# Reshaping a nanobody against HisH

Let's begin on the surface this nanobody covers: a patch of strands, loops and a little helix on HisH, a subunit of bacterial imidazole glycerol phosphate synthase. It offers a methionine and a largely hydrophobic cluster, with charged side chains around them.

Here is the target: MIALIDYGSGNLRSVQRALMKVGADVRVVSKPEELKDARAVVLPGVGAFDDCVNALNKQHMLAASKEFMKTGRPFLGICVGYQALFEKSEEFNSCAAGLGIFKGKVVRFAEKPGLKIPQIGWNQIEVAKQDCPLFKGIASGSYVYFVHSFFPQPMDTSIVATRTDYGQPFASSVWKDNVYATQFHPEKSQKIGLQLLKNFVKLAAN

Here is the starting nanobody: QVQLQESGGGLVQAGGSLRLSCAASGNTFSTYVMGWYRQAPGKEREFVAAIDDDGDTRYADSVKGRFTISRDNAKNTVYLQMNSLKPEDTAVYYCASLLGLYWGQGTQVTVSS

Predicted structure:
């Protein structure tokens, strides 16, 4: 059983459907005790950093997610769920503290002539960690779907799993131990996204 | 193309100090996180310190209080001041930038007891 955290995010059902399509036994959860027996956890999210963090904190799910990560069972953060793993954000005079599992802050794309912010659409990923289980069967240069103005800036480059260029390079995904996260939306990335989710579901079966 | 060049390594007695420098060539790195990593023989490369574009710093627990990272954006240079050196600090020290895309060739630090 894979627990999909419901804190009111707009992409919850898209993520649920994508996980089911790749064969996951998915339970939508909103209470800390529901994570106890999960084989893996997925934290979805779209929208503002503070909204995500504050909603999770109100449900006591921020602390519960941190405890789940200590079990060594797979954890996946998507988009704002990736950003929430970091310490803080520069978004909208943000003042909420993220999980701080990863050191760094969430920053906005720098303004450049001809560069549209937010990034909306398909862009390529460069695989920086060839042994990352999520990217098994996924080649550098593969296209995935992005919709964001902000992204995490890790202080430790060793957690970077993929890089993407959009006016500047950024960490499009990270991996350390059992914790994975992507800025792109695998639930909206068709074949490549489904392969990534299938790889994640396979980790939970082990 | 971007190049990173470390300097300042050498042999030092335990308790001593060294200052490492990392000069960056190219036009994109002054606005990104810069970091120091080290690799002792037979071990995996490990994080030492990092500094972001706002000057915020992070350190590995093993060096906290003894090492200080700093940057000079006008010179595109990052420094690692290493005080109270111990034999276990012996390693090749690498500078890294741009999400691990660019690495220097390394500078040897050897701490004798």
């Amino acid at each position: 059983m894979i627990a999909l955290i419901d804190y009111g995010s707009g992409n919850l059902r898209s993520v649920q459907r994508a996980l089911m399509k790749v064969g996951a036994d998915v339970r939508v959860v909103s209470k800390p005790e529901e994570l106890k027996d999960a084989r893996a956890v997925v934290l979805p999210g779209v929208g503002a950093f503070d909204d995500c963090v504050n909603a999770l904190n109100k449900q006591h799910m921020l602390a519960a997610s941190k405890e789940f990560m200590k079990t060594g069972r797979p954890f996946l953060g998507i988009c704002v769920g990736y950003q929430a793993l970091f310490e803080k954000s520069e978004e909208f005079n943000s003042c909420a503290a993220g999980l701080g599992i990863f050191k760094g802050k969430v920053v906005r794309f720098a303004e450049k002539p001809g560069l549209k912010i937010p990034q909306i659409g398909w862009n390529q990923i460069e695989v920086a960690k060839q042994d990352c289980p999520l990217f098994k069967g996924i080649a550098s240069g593969s296209y995935v779907y992005f919709v964001h103005s902000f992204f995490p800036q890790p202080m430790d480059t060793s957690i970077v799993a993929t890089r993407t260029d959009y006016g500047q390079p950024f960490a499009s995904s990270v991996w350390k131990d059992n914790v994975y996260a992507t800025q792109f939306h695998p639930e909206k990335s068709q074949k490549i996204g489904l392969q990534l989710l299938k790889n994640f579901v396979k980790l939970a079966a082990n | 193309q971007v190049q990173l060049q470390e300097s300042g390594g050498g042999l030092v007695q335990a308790g001593g100090s060294l200052r490492l420098s990392c000069a960056a060539s190219g036009n994109t790195f002054s606005t990104y996180v810069m970091g120091w990593y080290r690799q002792a023989p037979g071990k995996e490369r490990e994080f030492v310190a990092a500094i972001d574009d706002d000057g915020d710093t992070r350190y590995a627990d093993s060096v906290k209080g003894r090492f200080t990272i700093s940057r000079d954006n006008a010179k595109n240079t990052v420094y690692l001041q290493m005080n109270s050196l111990k034999p276990e600090d012996t390693a090749v020290y690498y500078c890294a930038s741009l999400l691990g895309l660019y690495w220097g060739q390394g500078t040897q630090v050897t701490v004798s007891s």

Numbering runs sequentially along each chain, without an antibody scheme. The binder's CDR2 meets target M155 and K105, its framework meets target D156 and T157, and its CDR3 sets L99 against the cluster of target V160, R163, P169, F170 and A171. Every structure and binding verdict here comes from prediction, not measurement.

Each round mutates the running best, initially this starting nanobody, and only improvements carry forward.

## Round 1: Y32Q and D53Y

Put simply, Y32Q with D53Y is predicted to make this binder stick far less tightly. Q32 loses the tyrosine's packing against target P169, while Y53 trades a salt bridge to target K105 for a hydrogen bond to target E90. Either loss could matter.

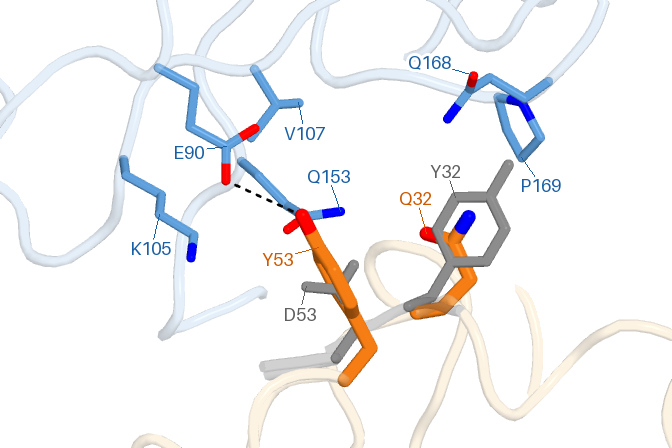
Y32Q and D53Y near target E90, K105 and P169, with old side chains gray, new ones orange and target residues blue. The close-ups each come from a single predicted structure, whose polar contacts are dashed; some don't hold up in repeat predictions, and the text doesn't count them.

## Round 2: A50V and D54E

For A50V with D54E, the computed call is much weaker binding. Beforehand, A50 rests against target M155 and D54 pairs with target K105. The variant cannot be placed reliably, so its contacts offer no explanation.

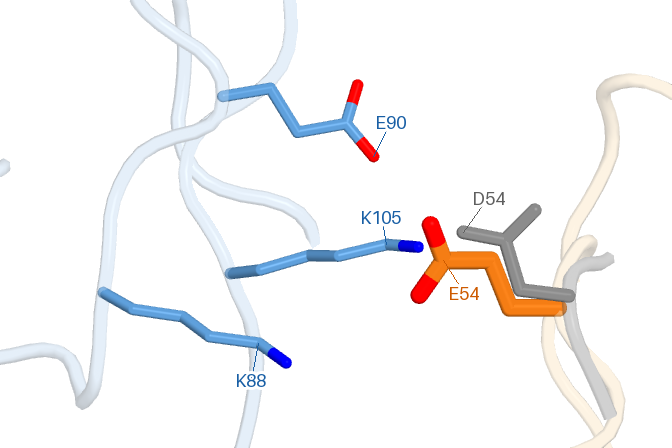
D54E beside target K88, E90 and K105.

## Round 3: A50I, D54W and L101M

If the binder takes on A50I, D54W and L101M, its engagement is expected to be badly impaired. The original residues contact target M155, K105 and R163, respectively. No dependable pose emerges, though tryptophan certainly lacks the charge for D54's salt bridge.

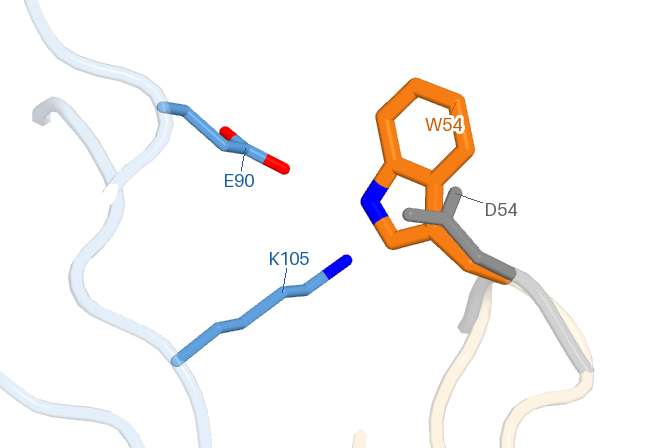
D54W laid onto the earlier pose, near target E90 and K105.

## Round 4: R58D, G100D and L101R

Note that R58D, G100D and L101R together weaken predicted affinity. Position 58 switches its salt bridge from target E87 to target K103, and D100 hydrogen-bonds to target T157. R101 pairs with target E126 and D165, but sits near positive target R163, where leucine packed. New polar contacts, it seems, need not repay the cost of shedding water.

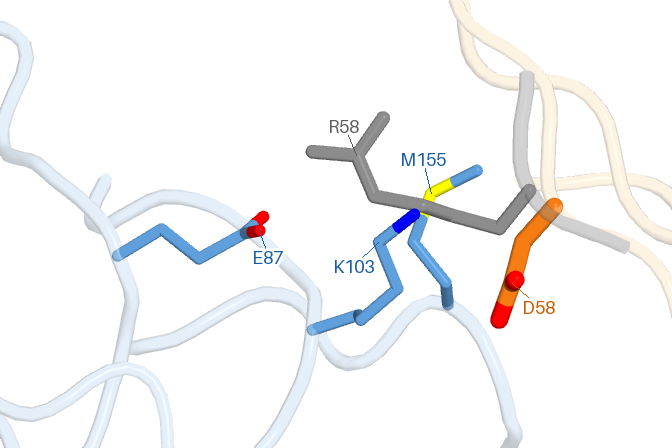
R58D among target E87, K103 and M155.

## Round 5: G100P and L101W

With G100P and L101W, the modelled binder holds the target far less firmly. G100 originally grazes target T157 and R163, and L101 leans on the latter. Proline's rigidity or tryptophan's bulk may disturb the loop, but the variant's placement is uncertain.

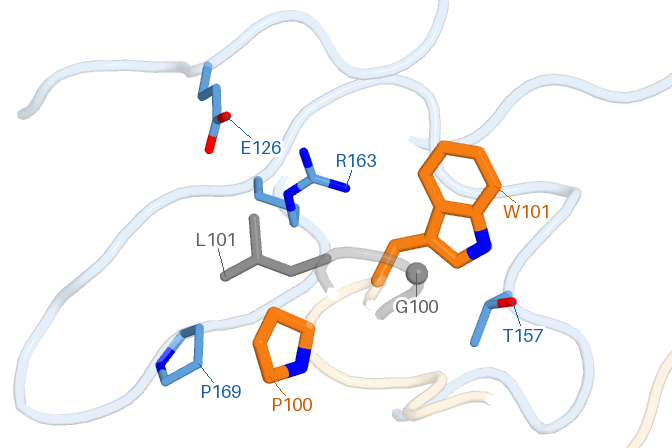
G100P and L101W laid onto the earlier pose, near target T157 and R163.

## Round 6: D52V and G100L

Introducing D52V and G100L sharply decreases predicted affinity. Valine cannot keep D52's salt bridge to target K105, and leucine adds bulk near target T157. Without a trustworthy pose, we cannot assign blame.

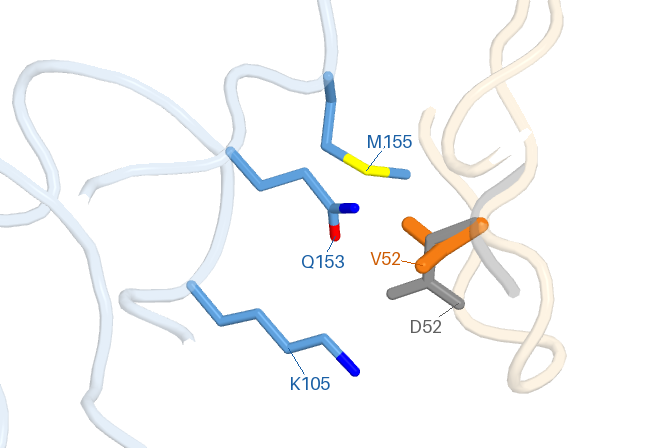
D52V laid onto the earlier pose, near target K105 and M155.

## Round 7: T31I and L99Y

In short, T31I with L99Y is predicted to make the binder stick much less tightly. I31 loses a faint contact with target Q153. Y99 keeps the cluster and also reaches target Q153, P154 and T157. Those gains don't explain the decline, though perhaps the ring fits poorly.

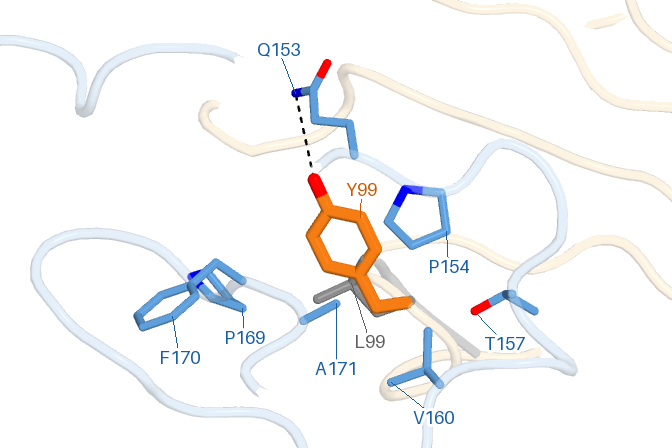
L99Y with target P154, V160, P169, F170 and A171.

## Round 8: D52G and D54N

The computed verdict on D52G with D54N is greatly weakened binding. Both aspartates form salt bridges with target K105, and both replacements are neutral. Lost attraction is plausible, but we have no reliable structure to check.

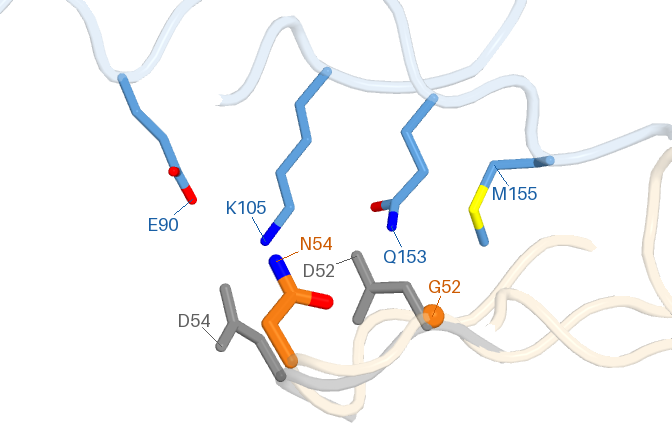
D52G and D54N laid onto the earlier pose, near target E90, K105 and M155.

## Round 9: I51W and L101Q

Give the binder I51W and L101Q, and its engagement is expected to suffer severely. W51 loses a light touch on target M155. The binder adopts a different pose, with position 101 leaving target R163 and merely brushing target R17 and K21.

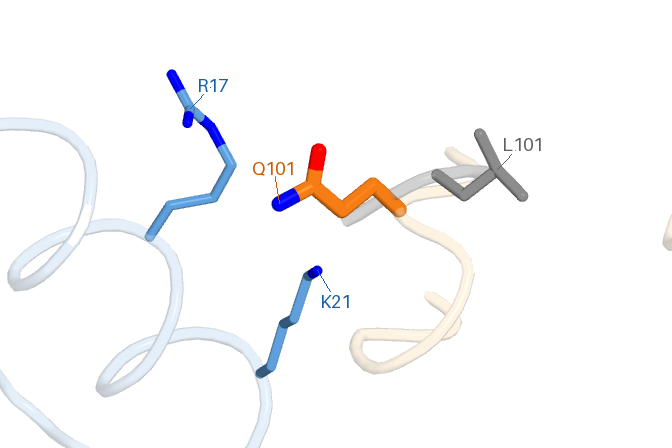
L101Q near target R17 and K21, with the old binder laid onto the new pose.

## Round 10: D52N and L98I

Notice that D52N with L98I improves predicted affinity, giving a new running best. N52 gives up the salt bridge to target K105 but stays against target M155, and I98 keeps the contact with target P169. A neutral residue may ease charge crowding in this acidic loop, although neither mutation is tested alone.

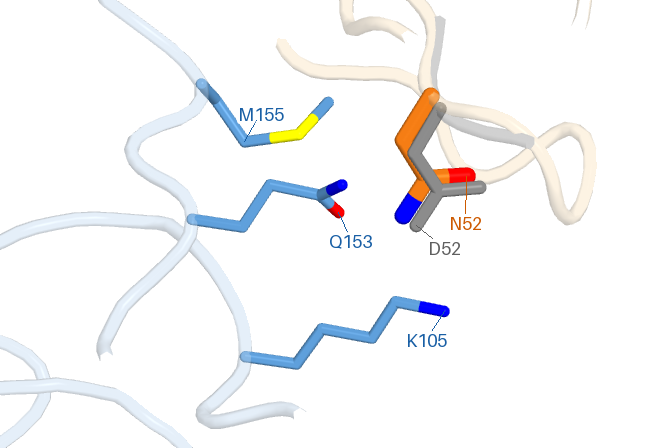
D52N beside target K105, Q153 and M155.

## Round 11: D56K and T57F

With D56K and T57F, the modelled binder holds on less firmly. Both positions still skim target M155, but position 56 loses its slight contact with target K88. Repulsion between the lysines is one possible reason.

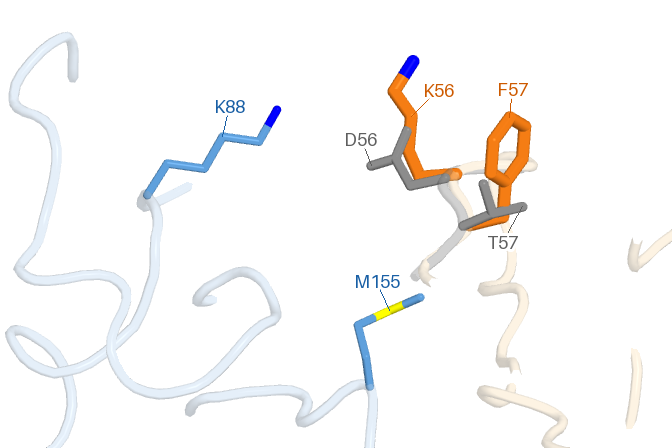
D56K and T57F near target K88 and M155.

## Round 12: R58D and G100S

Introducing R58D and G100S leaves predicted affinity about unchanged, so neither is kept. D58 loses the salt bridge to target E87. S100 adds hydrogen bonds to target T157 and R163, and binder Y37 gains packing against target S158. Gains and losses may cancel.

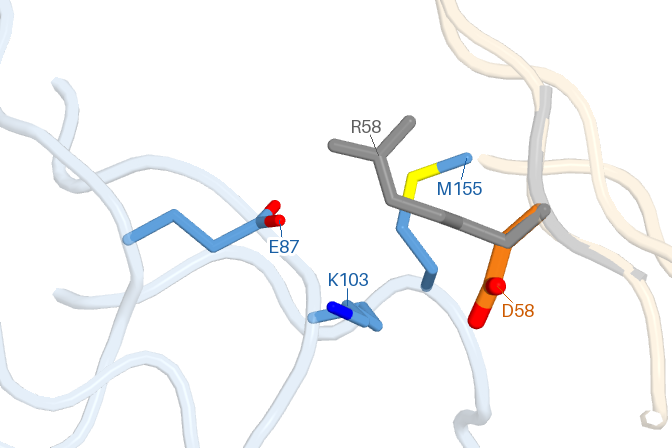
R58D beside target E87, K103 and M155.

## Round 13: N52D, R58D and L101G

Simply put, N52D, R58D and L101G are predicted to loosen binding greatly. D52 regains target K105, D58 loses target E87, and G101 gives up most contact with target R163. Since R58D is tolerated in round 12, suspicion falls more on the other two.

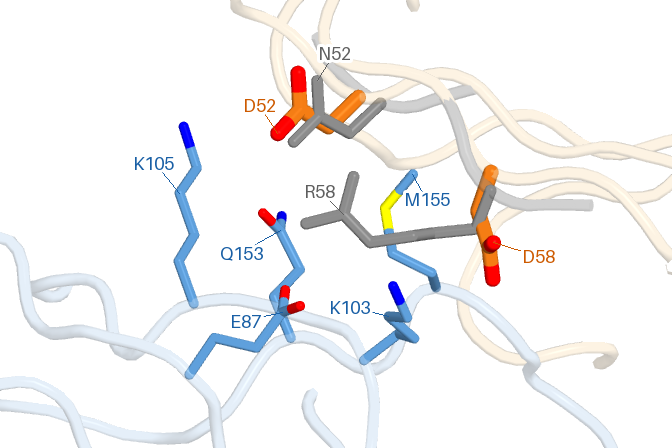
N52D and R58D with target E87, K103, K105 and M155.

## Round 14: R58D, I98L and L99A

For R58D, I98L and L99A, the computed call is improved binding, and all three carry forward. D58 loses target E87 but still lies against target K103 and M155, and L98 stays on target P169. A99 keeps its backbone hydrogen bonds while packing only against target R163 and A171.

Elsewhere, binder G100 gains a backbone hydrogen bond to target R163, and binder L101 reaches target P169. Binder Y32 eases off that proline, and binder Y37 loses its bond to target D156. Perhaps CDR3 settles more comfortably overall.

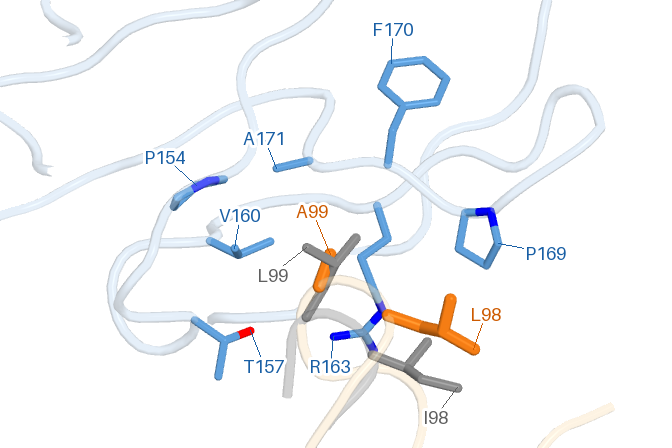
I98L and L99A with target V160, R163, P169 and A171.

## Round 15: I51Y and D53E

If the binder takes on I51Y and D53E, we expect strongly impaired engagement. Beforehand, I51 grazes target M155, and D53 pairs with target K105 near target E90. Glutamate preserves the charge, so geometry may matter, but no credible pose shows how.

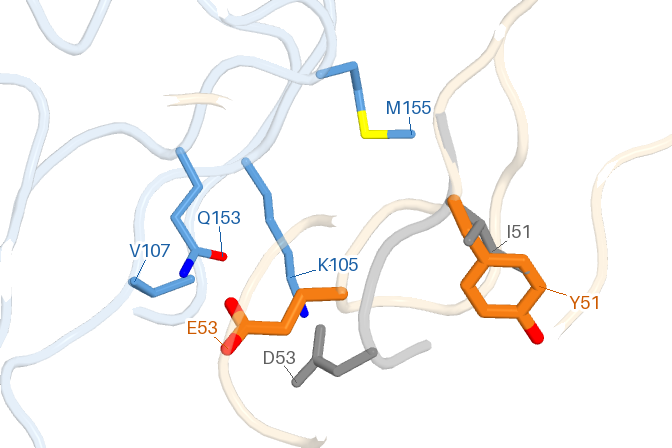
I51Y and D53E laid onto the earlier pose, near target K105 and M155.

## Round 16: Y32F and A50V

Note that Y32F with A50V greatly weakens predicted affinity. Y32 has only glancing contacts by now, while A50 sits against target M155. The pose is unresolved, as with every enlargement of position 50, which suggests limited room there.

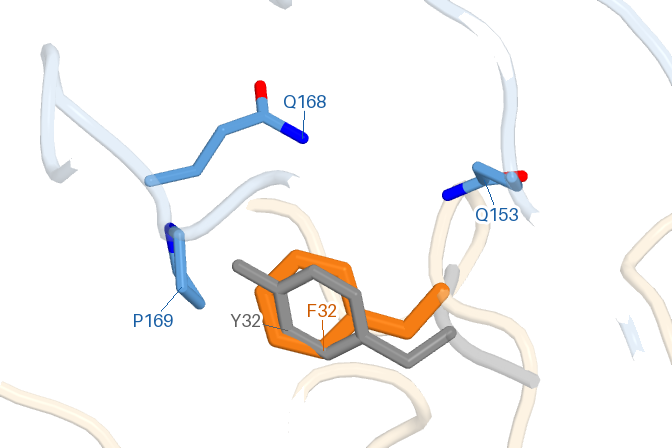
Y32F near target Q153, Q168 and P169.

## Round 17: D53S and L101P

With D53S and L101P, the modelled grip is far weaker. S53 loses the salt bridge to target K105, and P101 scarcely reaches target R163. Binder D56, L98 and A99 also lose interactions with target K88, P169 and R163, respectively. New bonds to target D156 and K103 apparently cannot compensate.

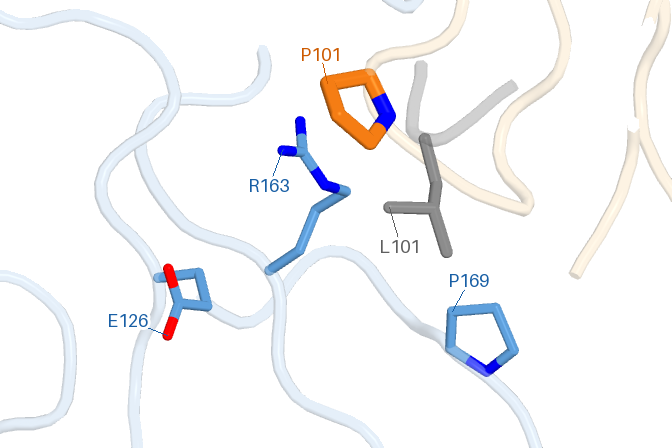
L101P near target E126, R163 and P169.

## Round 18: A99V and L101R

Introducing A99V and L101R increases predicted affinity, and both are kept. V99 recovers packing against target V160, P169 and F170, though a backbone bond to target T157 goes. R101 forms salt bridges with target E126 and D165 while lying against like-charged target R163. The same arginine accompanies a loss in round 4, so its value may depend on its neighbours.

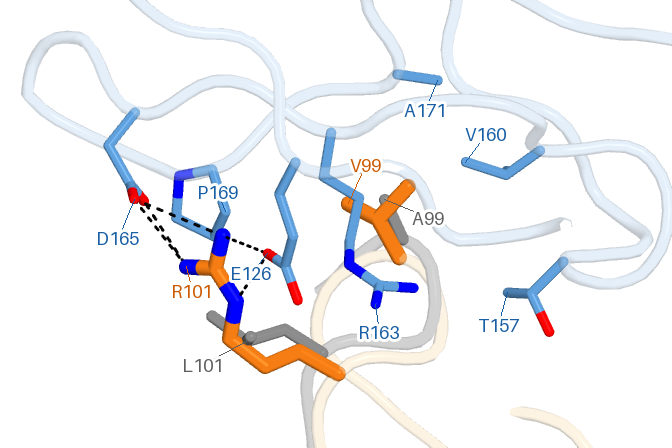
A99V and L101R with target E126, V160, R163, D165 and P169.

## What this target wants

Round 18 gives the overall best, predicted to bind far better than the start, with a confidently modelled interface. Its net mutations are D52N, R58D, L99V and L101R.

Here is its sequence: QVQLQESGGGLVQAGGSLRLSCAASGNTFSTYVMGWYRQAPGKEREFVAAINDDGDTDYADSVKGRFTISRDNAKNTVYLQMNSLKPEDTAVYYCASLVGRYWGQGTQVTVSS

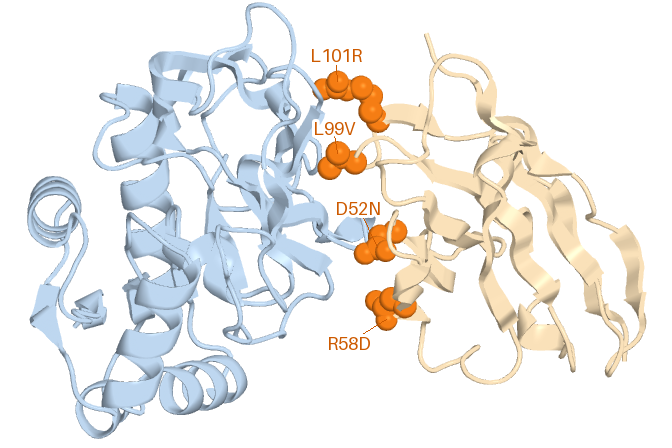
The final complex, with the target pale blue, the binder pale orange and side chains that differ from the start as orange spheres.

Because mutations always come in groups here, single-position lessons are inferences. In CDR3, the predictions favor an aliphatic residue at 98 against target P169 and a compact hydrophobe at 99 in the cluster. They favor a small residue at 100, backbone hydrogen bonds to target R163 and, alongside V99, an arginine at 101 reaching target E126 and D165.

Around target M155, they favor binder V33, a small A50 and a neutral, polar N52, with either charge tolerated at 58. Binder aspartates 53 and 54 pair with target K105, and binder D56 with target K88. Framework Y37 and F47 cover target T157 and D156.

The predictions disfavor variants that enlarge binder positions 50 or 51, replace those lysine-facing aspartates, put tyrosine at 99 or leucine at 100, or bring proline into 100 or 101.